Nanobody substitutions against a clostridial C_GCAxxG_C_C family protein

The target is a C_GCAxxG_C_C family protein from Clostridia, or possibly one domain of it: MEDYQLRILSLKNKGYCCSQIMVQLALDLLEKDNEELVNSMKGLCNGLQSGELCGCLSAGAVALTMLLPEDDVRATMELVDWFHNTYGTVNCSELLEGKVKAEVCPAILCRTYEKIREIYDELAD

The starting nanobody, numbered sequentially rather than by an antibody scheme: QVQLQESGGGLVQAGGSLRLSCAASGSIFKMNRTGWYRQAPGKLRELVAAIKRFGGLKYADSVKGRFTISRDNAKNTVYLQMNSLKAEDTAVYYCNARRRSVDGKTDYWGQGTQVTVSS

Backbone model:
């Protein structure tokens, strides 16, 4: 199991949703603390609390802006394009249709974070 | 300030192998890129191999399949395994690390280690 997967599990056990976990992972990479920012990501939980835009994706865009401030627009566009091509939808309710949230959301979080790391390696140089 | 120290260079016969090491005085796992360049007399310095922060790899076409870059984050060390060496691999090999910060990019360079491939 990768170290970030153990970190994700730990944060999930503390009651954090996918959007909060994503931003906390970015803060970990920056070696910064910002509890207020992580708490603010709660608005993005569960697809804007309404099953709309996926919190993994929306918070992933926030994370890319934190990690790649000089390339934020390009990085965000690449993430959204990849997400759409991979899952066919960006909406939380459609991603979960007929499936178990506890299985789907962690998998999407891990794959999205892995894609963020790839984008970082592509653009940060 | 990070200091880089290359080792493992020397004279080797064509077809042979060498392993270069680059020890860093500070953490290399946060570097955007760590890798190896080489420069032969009368030629421009060229990238040989690099490993990026999250494991992305890059190799010069002339060394693909023969050279392997790796790193040990616990030892702050980057390695270049050079197999099937050829005369054209003769050069001074430089370790490089690049750190991106809010103020821009900083490159750190080692002093170089000579690799000579004889026929």
């Amino acid at each position: 199991m990768e170290d970030y997967q153990l970190r994700i599990l730990s944060l999930k056990n503390k009651g954090y949703c996918c959007s909060q976990i994503m931003v906390q992972l970015a803060l970990d990479l920056l070696e910064k603390d910002n509890e207020e920012l992580v708490n603010s990501m709660k608005g993005l939980c569960n697809g804007l609390q309404s099953g709309e835009l996926c919190g993994c994706l929306s918070a992933g865009a926030v994370a890319l802006t934190m990690l790649l401030p000089e390339d934020d627009v390009r990085a965000t566009m690449e993430l959204v394009d990849w997400f759409h091509n991979t899952y066919g939808t960006v909406n939380c309710s459609e991603l979960l249709e007929g499936k178990v949230k506890a299985e789907v959301c962690p998998a999407i979080l891990c794959r999205t974070y892995e894609k963020i790391r790839e984008i970082y390696d592509e653009l940060a140089d | 300030q990070v200091q880089l120290q290359e080792s493992g260079g020397g004279l080797v016969q064509a077809g042979g192998s060498l392993r270069l090491s680059c020890a860093a005085s500070g953490s290399i796992f946060k570097m955007n890129r760590t890798g190896w360049y080489r420069q032969a007399p009368g030629k421009l310095r060229e990238l040989v191999a690099a490993i990026k922060r999250f494991g992305g790899l890059k190799y010069a076409d002339s060394v693909k399949g023969r050279f392997t870059i790796s790193r040990d984050n616990a030892k702050n060390t980057v390695y270049l395994q050079m197999n099937s060496l050829k005369a054209e691999d003769t050069a001074v090999y430089y370790c490089n690390a690049r750190r991106r910060s809010v103020d821009g990019k900083t490159d750190y360079w080692g002093q170089g280690t000579q690799v000579t491939v004889s026929s």

All structures here are computed models, and the binding outcomes are predictions drawn from them, not measurements.

1. Relative to the starting nanobody, which serves as the baseline, is the F54G mutant predicted to bind more tightly or more loosely? Far more loosely. Phe54 in CDR2 packs against the target's Leu29, Arg117, Tyr120 and Asp121, and its backbone hydrogen-bonds to that aspartate. With glycine, no reliable binding pose emerges, probably because the ring's packing is lost.

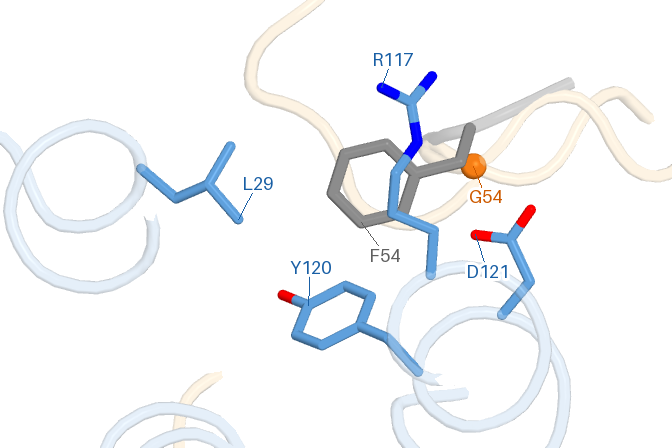
F54G laid onto the baseline pose, with the old side chain gray, the new residue orange and target Leu29, Arg117, Tyr120 and Asp121 blue. The close-ups each come from a single predicted structure, whose polar contacts are dashed; the description keeps to bonds found in a majority of the models.

2. Suppose F54Y+K105M were present. Would predicted binding be poorer? Yes, much poorer. Tyrosine adds a hydroxyl to the packed ring of binder Phe54, while methionine replaces a CDR3 lysine that only grazes target Asp125. The mutant cannot be placed with confidence. The hydroxyl may fit badly, but neither substitution is tested alone.

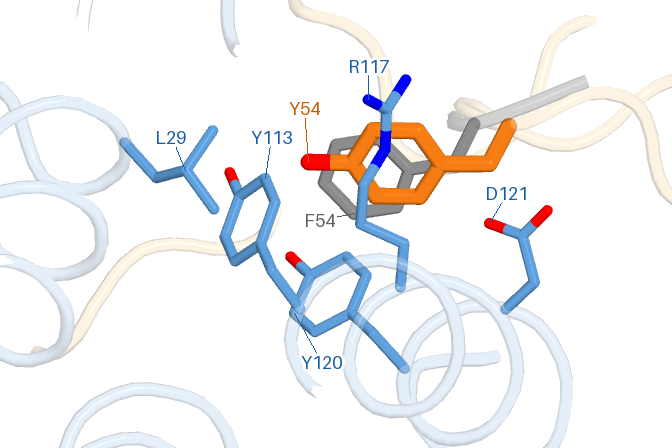
F54Y with target Leu29, Tyr113, Arg117, Tyr120 and Asp121.

3. How does G56R stack up against the baseline on predicted binding? Ahead, and it becomes the baseline. This CDR2 position keeps its backbone hydrogen bond to target Asp121 and now also packs against Asp121 and Glu122, an acidic pair that plausibly suits a long, positive side chain. Elsewhere, binder Lys105 gains packing and a salt bridge with target Asp125, and binder Lys52 takes over from Arg100 in hydrogen-bonding to the backbone of target Ala124.

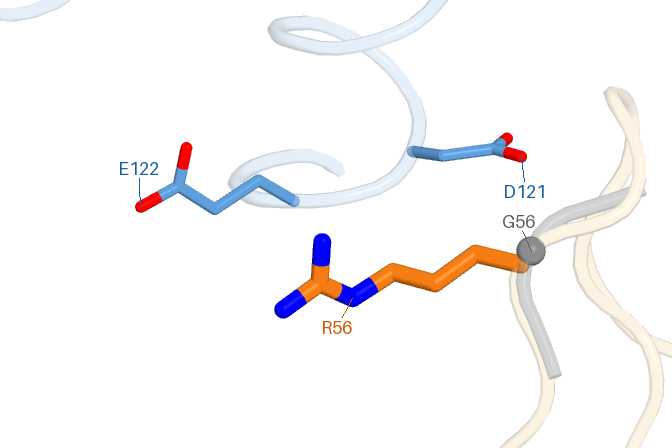
G56R with target Asp121 and Glu122.

4. Is the R99D mutant expected to bind more tightly or more loosely than the baseline? Neither; it roughly matches and is not kept. Reversing this CDR3 charge removes a salt bridge to target Glu31, and binder Arg100 stops packing against target Ala124. The bridge seems dispensable, perhaps because binder Lys30 can pair with the same glutamate.

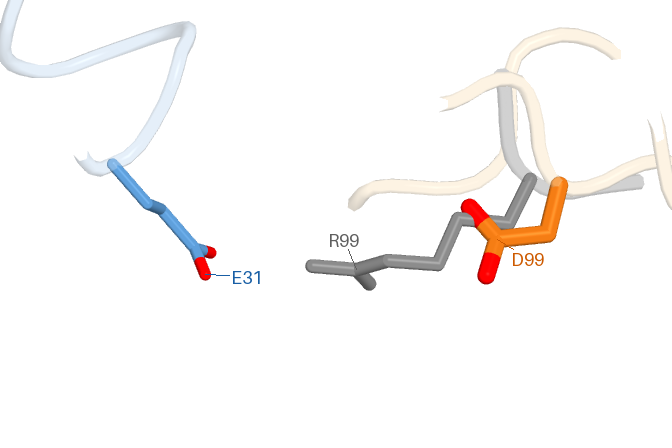
R99D with target Glu31.

5. Would K52N make the nanobody a poorer binder in the model? Yes, by a wide margin. Lys52 in CDR2 lies against target Asp121 and hydrogen-bonds to the target backbone at Asp121 and Ala124. Asparagine, shorter and uncharged, probably cannot reach both, and the mutant finds no dependable pose.

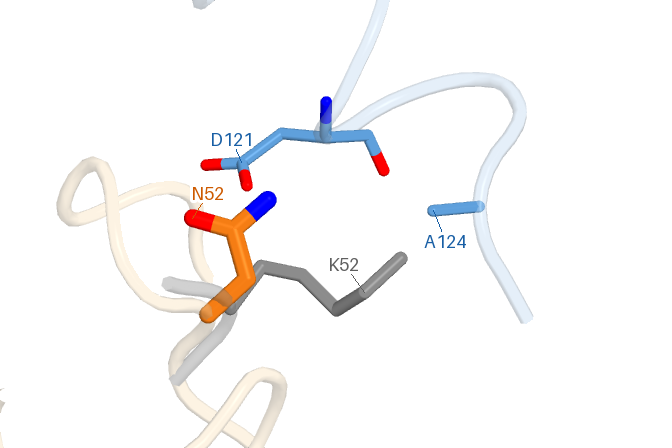
K52N laid onto the baseline pose, with target Asp121 and Ala124.

6. Where does F29S+N32D stand against the baseline on predicted binding? Ahead, so both CDR1 substitutions are carried forward. Binder position 29 has no stable target contact before or after, and Asp32 packs against and hydrogen-bonds to target Tyr120 just as asparagine does. Binder Arg98 gains packing and a hydrogen bond to the backbone of target Asp125, while binder Arg100 loses packing against target Ala124. The benefit may be indirect and cannot be assigned to either substitution.

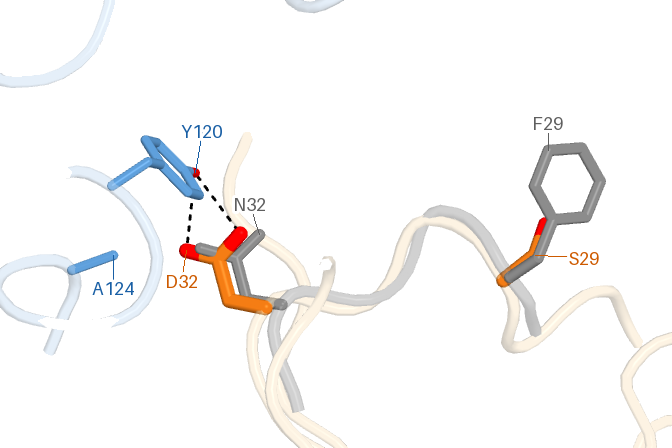
F29S+N32D with target Tyr120 and Ala124.

7. Does R53H+F54L tighten or loosen predicted binding? It loosens it greatly. In the baseline, Arg53 in CDR2 rests against target Tyr120, as does its neighbor Phe54, and both hydrogen-bond through their backbones to target Asp121. The mutant has no trustworthy pose. Shortening both side chains may undo this packing, though their effects are not separated here.

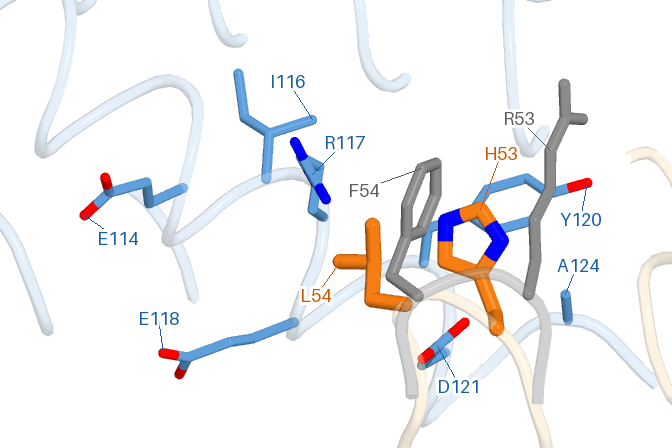
R53H+F54L laid onto the baseline pose, with target residues including Arg117, Tyr120 and Asp121.

8. Suppose the baseline carried D32S+R56G. Would its expected binding suffer? Yes. Binder Ser32 still packs against target Tyr120 but loses the hydrogen bond, and binder Gly56 keeps its backbone bond while giving up packing against target Asp121 and Glu122. Contacts also shift elsewhere, including new salt bridges from binder Lys52 and Arg100 to target Asp125 and Asp71, respectively, which apparently do not compensate. The result fits the earlier benefit of Arg56, though serine may contribute.

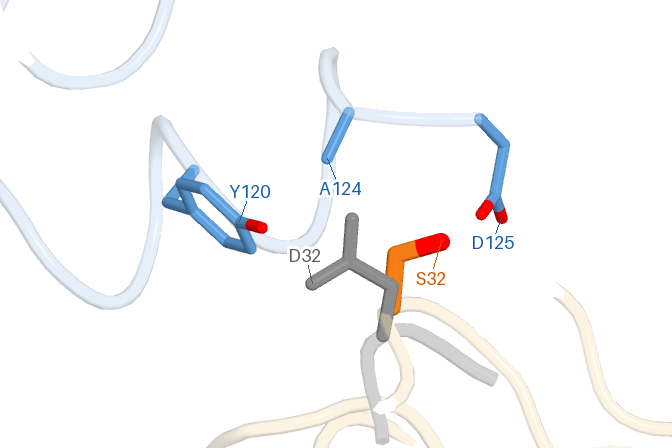
D32S with target Tyr120, Ala124 and Asp125.

9. How does S101T compare with the baseline on computed binding? Roughly level, and serine stays. Neither residue at this CDR3 position holds a lasting contact with the target, so the added methyl group presumably has little to act on.

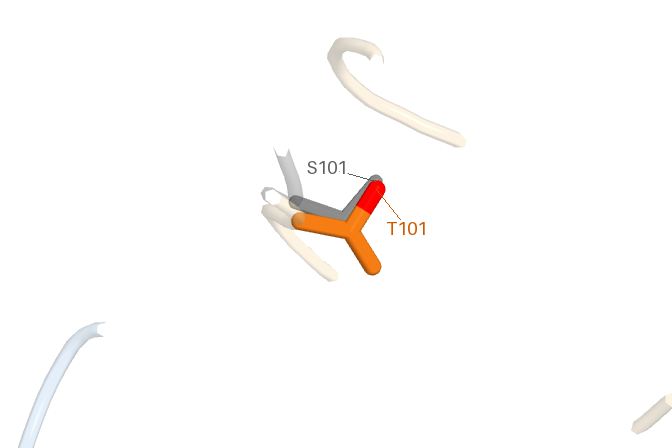
S101T, with no target residue close enough to draw.

10. Is F54L alone predicted to give a tighter or a looser binder? A far looser one, with no convincing pose. Leucine is hydrophobic, but it is branched and smaller than phenylalanine. The target patch of Leu29, Arg117, Tyr120 and Asp121 therefore seems to favor the ring's size and flat shape.

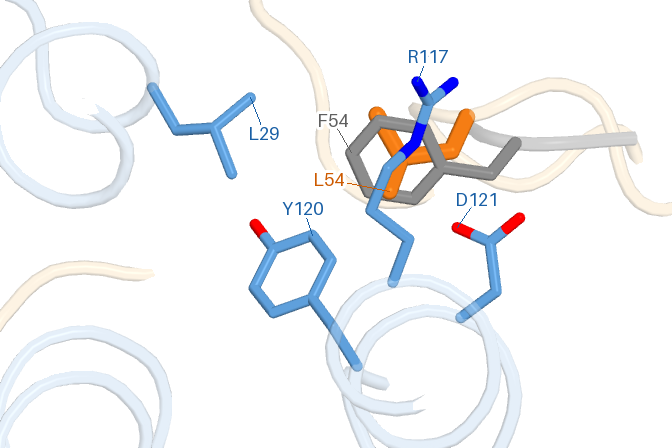
F54L with target Leu29, Arg117, Tyr120 and Asp121.

11. Would G55F weaken modeled binding? Yes, severely. Gly55 in CDR2 makes a backbone hydrogen bond to target Asp121, whereas phenylalanine only brushes that residue. A bulky side chain may crowd the loop or disfavor a backbone shape that glycine adopts easily.

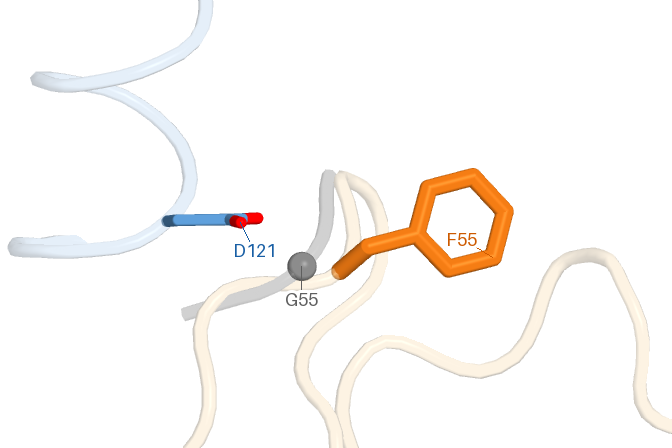
G55F with target Asp121.

12. How does V102D fare against the baseline on predicted binding? It comes out ahead and becomes the baseline. Val102 in CDR3 makes only glancing contact with target Lys32, while aspartate forms a salt bridge with it. Pairing opposite charges at this target loop is the likely source of the gain.

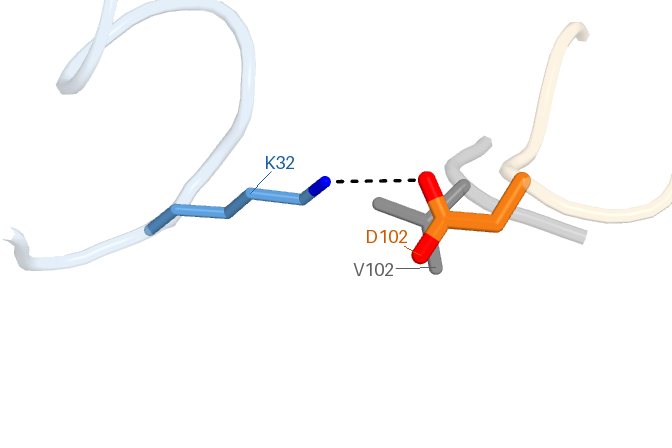
V102D with target Lys32.

13. Relative to the baseline, is F54A+R56G expected to bind more tightly or more loosely? Much more loosely. CDR2 loses both the ring that meets target Leu29, Arg117, Tyr120 and Asp121 and the arginine that lies along target Asp121 and Glu122. No reliable pose remains, and both losses may matter.

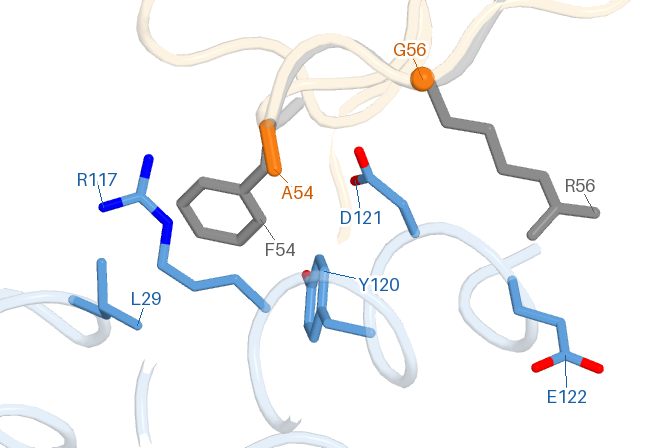
F54A+R56G laid onto the baseline pose, with target Leu29, Arg117, Tyr120, Asp121 and Glu122.

14. Suppose F54N were present. Would predicted binding be poorer? Yes, far poorer, and the mutant's placement is uncertain. A small polar amide is probably a poor replacement for the broad nonpolar face that binder Phe54 presents to target Leu29 and Tyr120.

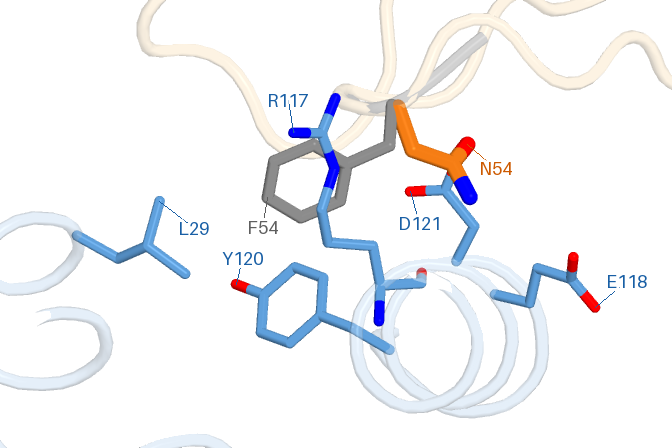
F54N laid onto the baseline pose, with target Leu29, Arg117, Glu118, Tyr120 and Asp121.

15. How does R33N stack up against the baseline on modeled binding? Behind it. Arg33 in CDR1 only skims target Asp125 in this baseline, and asparagine makes no persistent contact. So small a contact change does not explain the result, although losing positive charge near an acidic surface might.

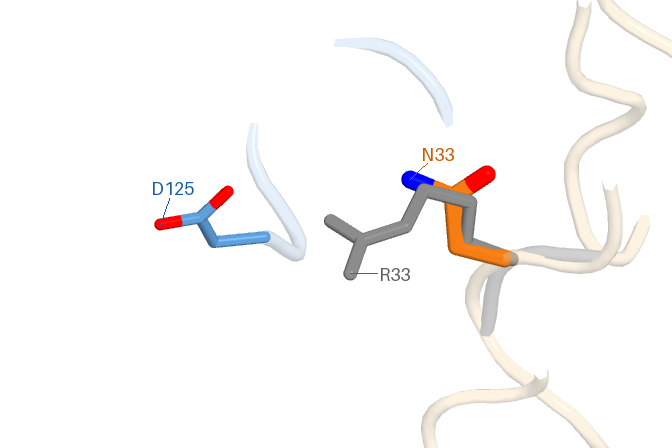
R33N with target Asp125.

16. Is the G55H mutant a tighter or a looser binder in the prediction? Looser. Binder His55 retains glycine's backbone hydrogen bond to target Asp121, so the contacts offer no explanation. Together with the larger drop for phenylalanine, this suggests that the loop accommodates bulk poorly here.

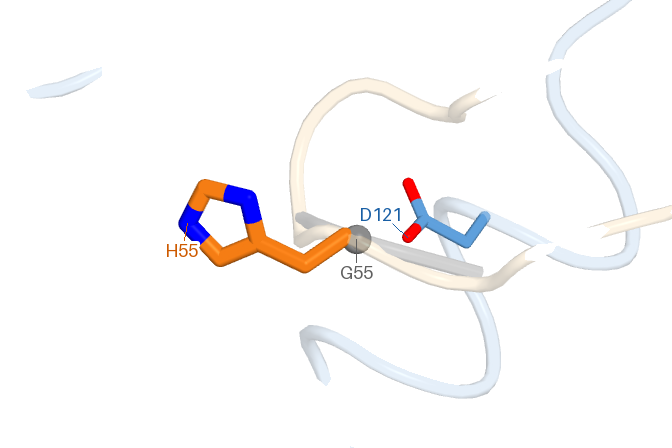
G55H with target Asp121.

17. Would F54L+R56L lower the expected affinity? Yes, sharply. Both CDR2 leucines keep the packing partners and backbone hydrogen bonds of the residues they replace. However, binder Asp32 stops packing against target Tyr120, and binder Asp102 loses its salt bridge to target Lys32. Since F54L alone is very damaging, the effect of Leu56 is unclear. Touching the same residues evidently need not mean fitting them equally well.

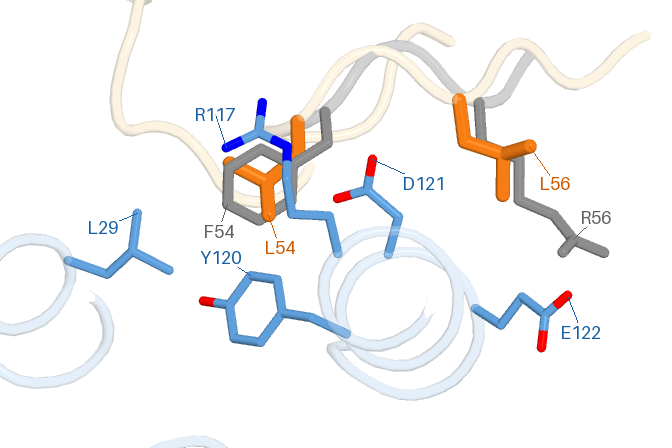
F54L+R56L with target Leu29, Arg117, Tyr120, Asp121 and Glu122.

The best design overall carries F29S+N32D+G56R+V102D. Its interface is modeled with confidence, and it is predicted to bind far better than the starting nanobody.

Its sequence is: QVQLQESGGGLVQAGGSLRLSCAASGSISKMDRTGWYRQAPGKLRELVAAIKRFGRLKYADSVKGRFTISRDNAKNTVYLQMNSLKAEDTAVYYCNARRRSDDGKTDYWGQGTQVTVSS

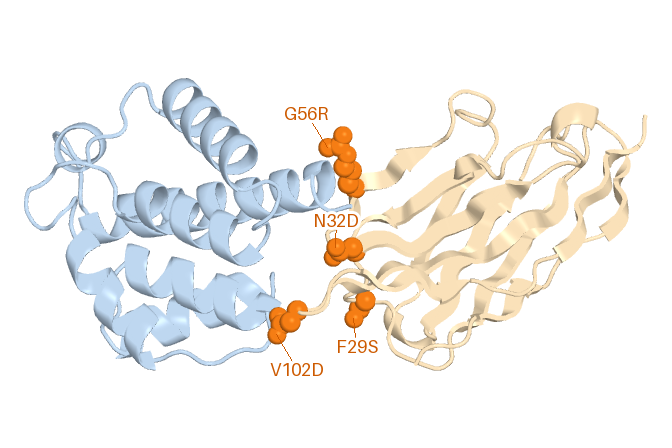
The final complex, with the target pale blue, the binder pale orange and the side chains that differ from the start as orange spheres.

The predictions favor a binder whose CDR2 fits closely against the target helix bearing Arg117, Tyr120, Asp121 and Glu122, with the backbone of binder positions 53 to 56 hydrogen-bonding to target Asp121. In that loop they favor phenylalanine at 54 for packing, lysine at 52 to reach the target backbone, glycine at 55, and arginine over glycine at 56. Binder Arg53 and Asp32 both meet target Tyr120, though neither is tested alone.

Around this core, the favored design matches charges: binder Lys30 pairs with target Glu31, binder Arg98 and Lys105 meet target Asp125, and binder Asp102 pairs with target Lys32. Not every salt bridge matters, as R99D shows. The changes to avoid, on these predictions, are replacing the binder's Phe54, even with hydrophobic leucine, adding bulk at Gly55, and trading Lys52 or Arg33 for a short, neutral asparagine.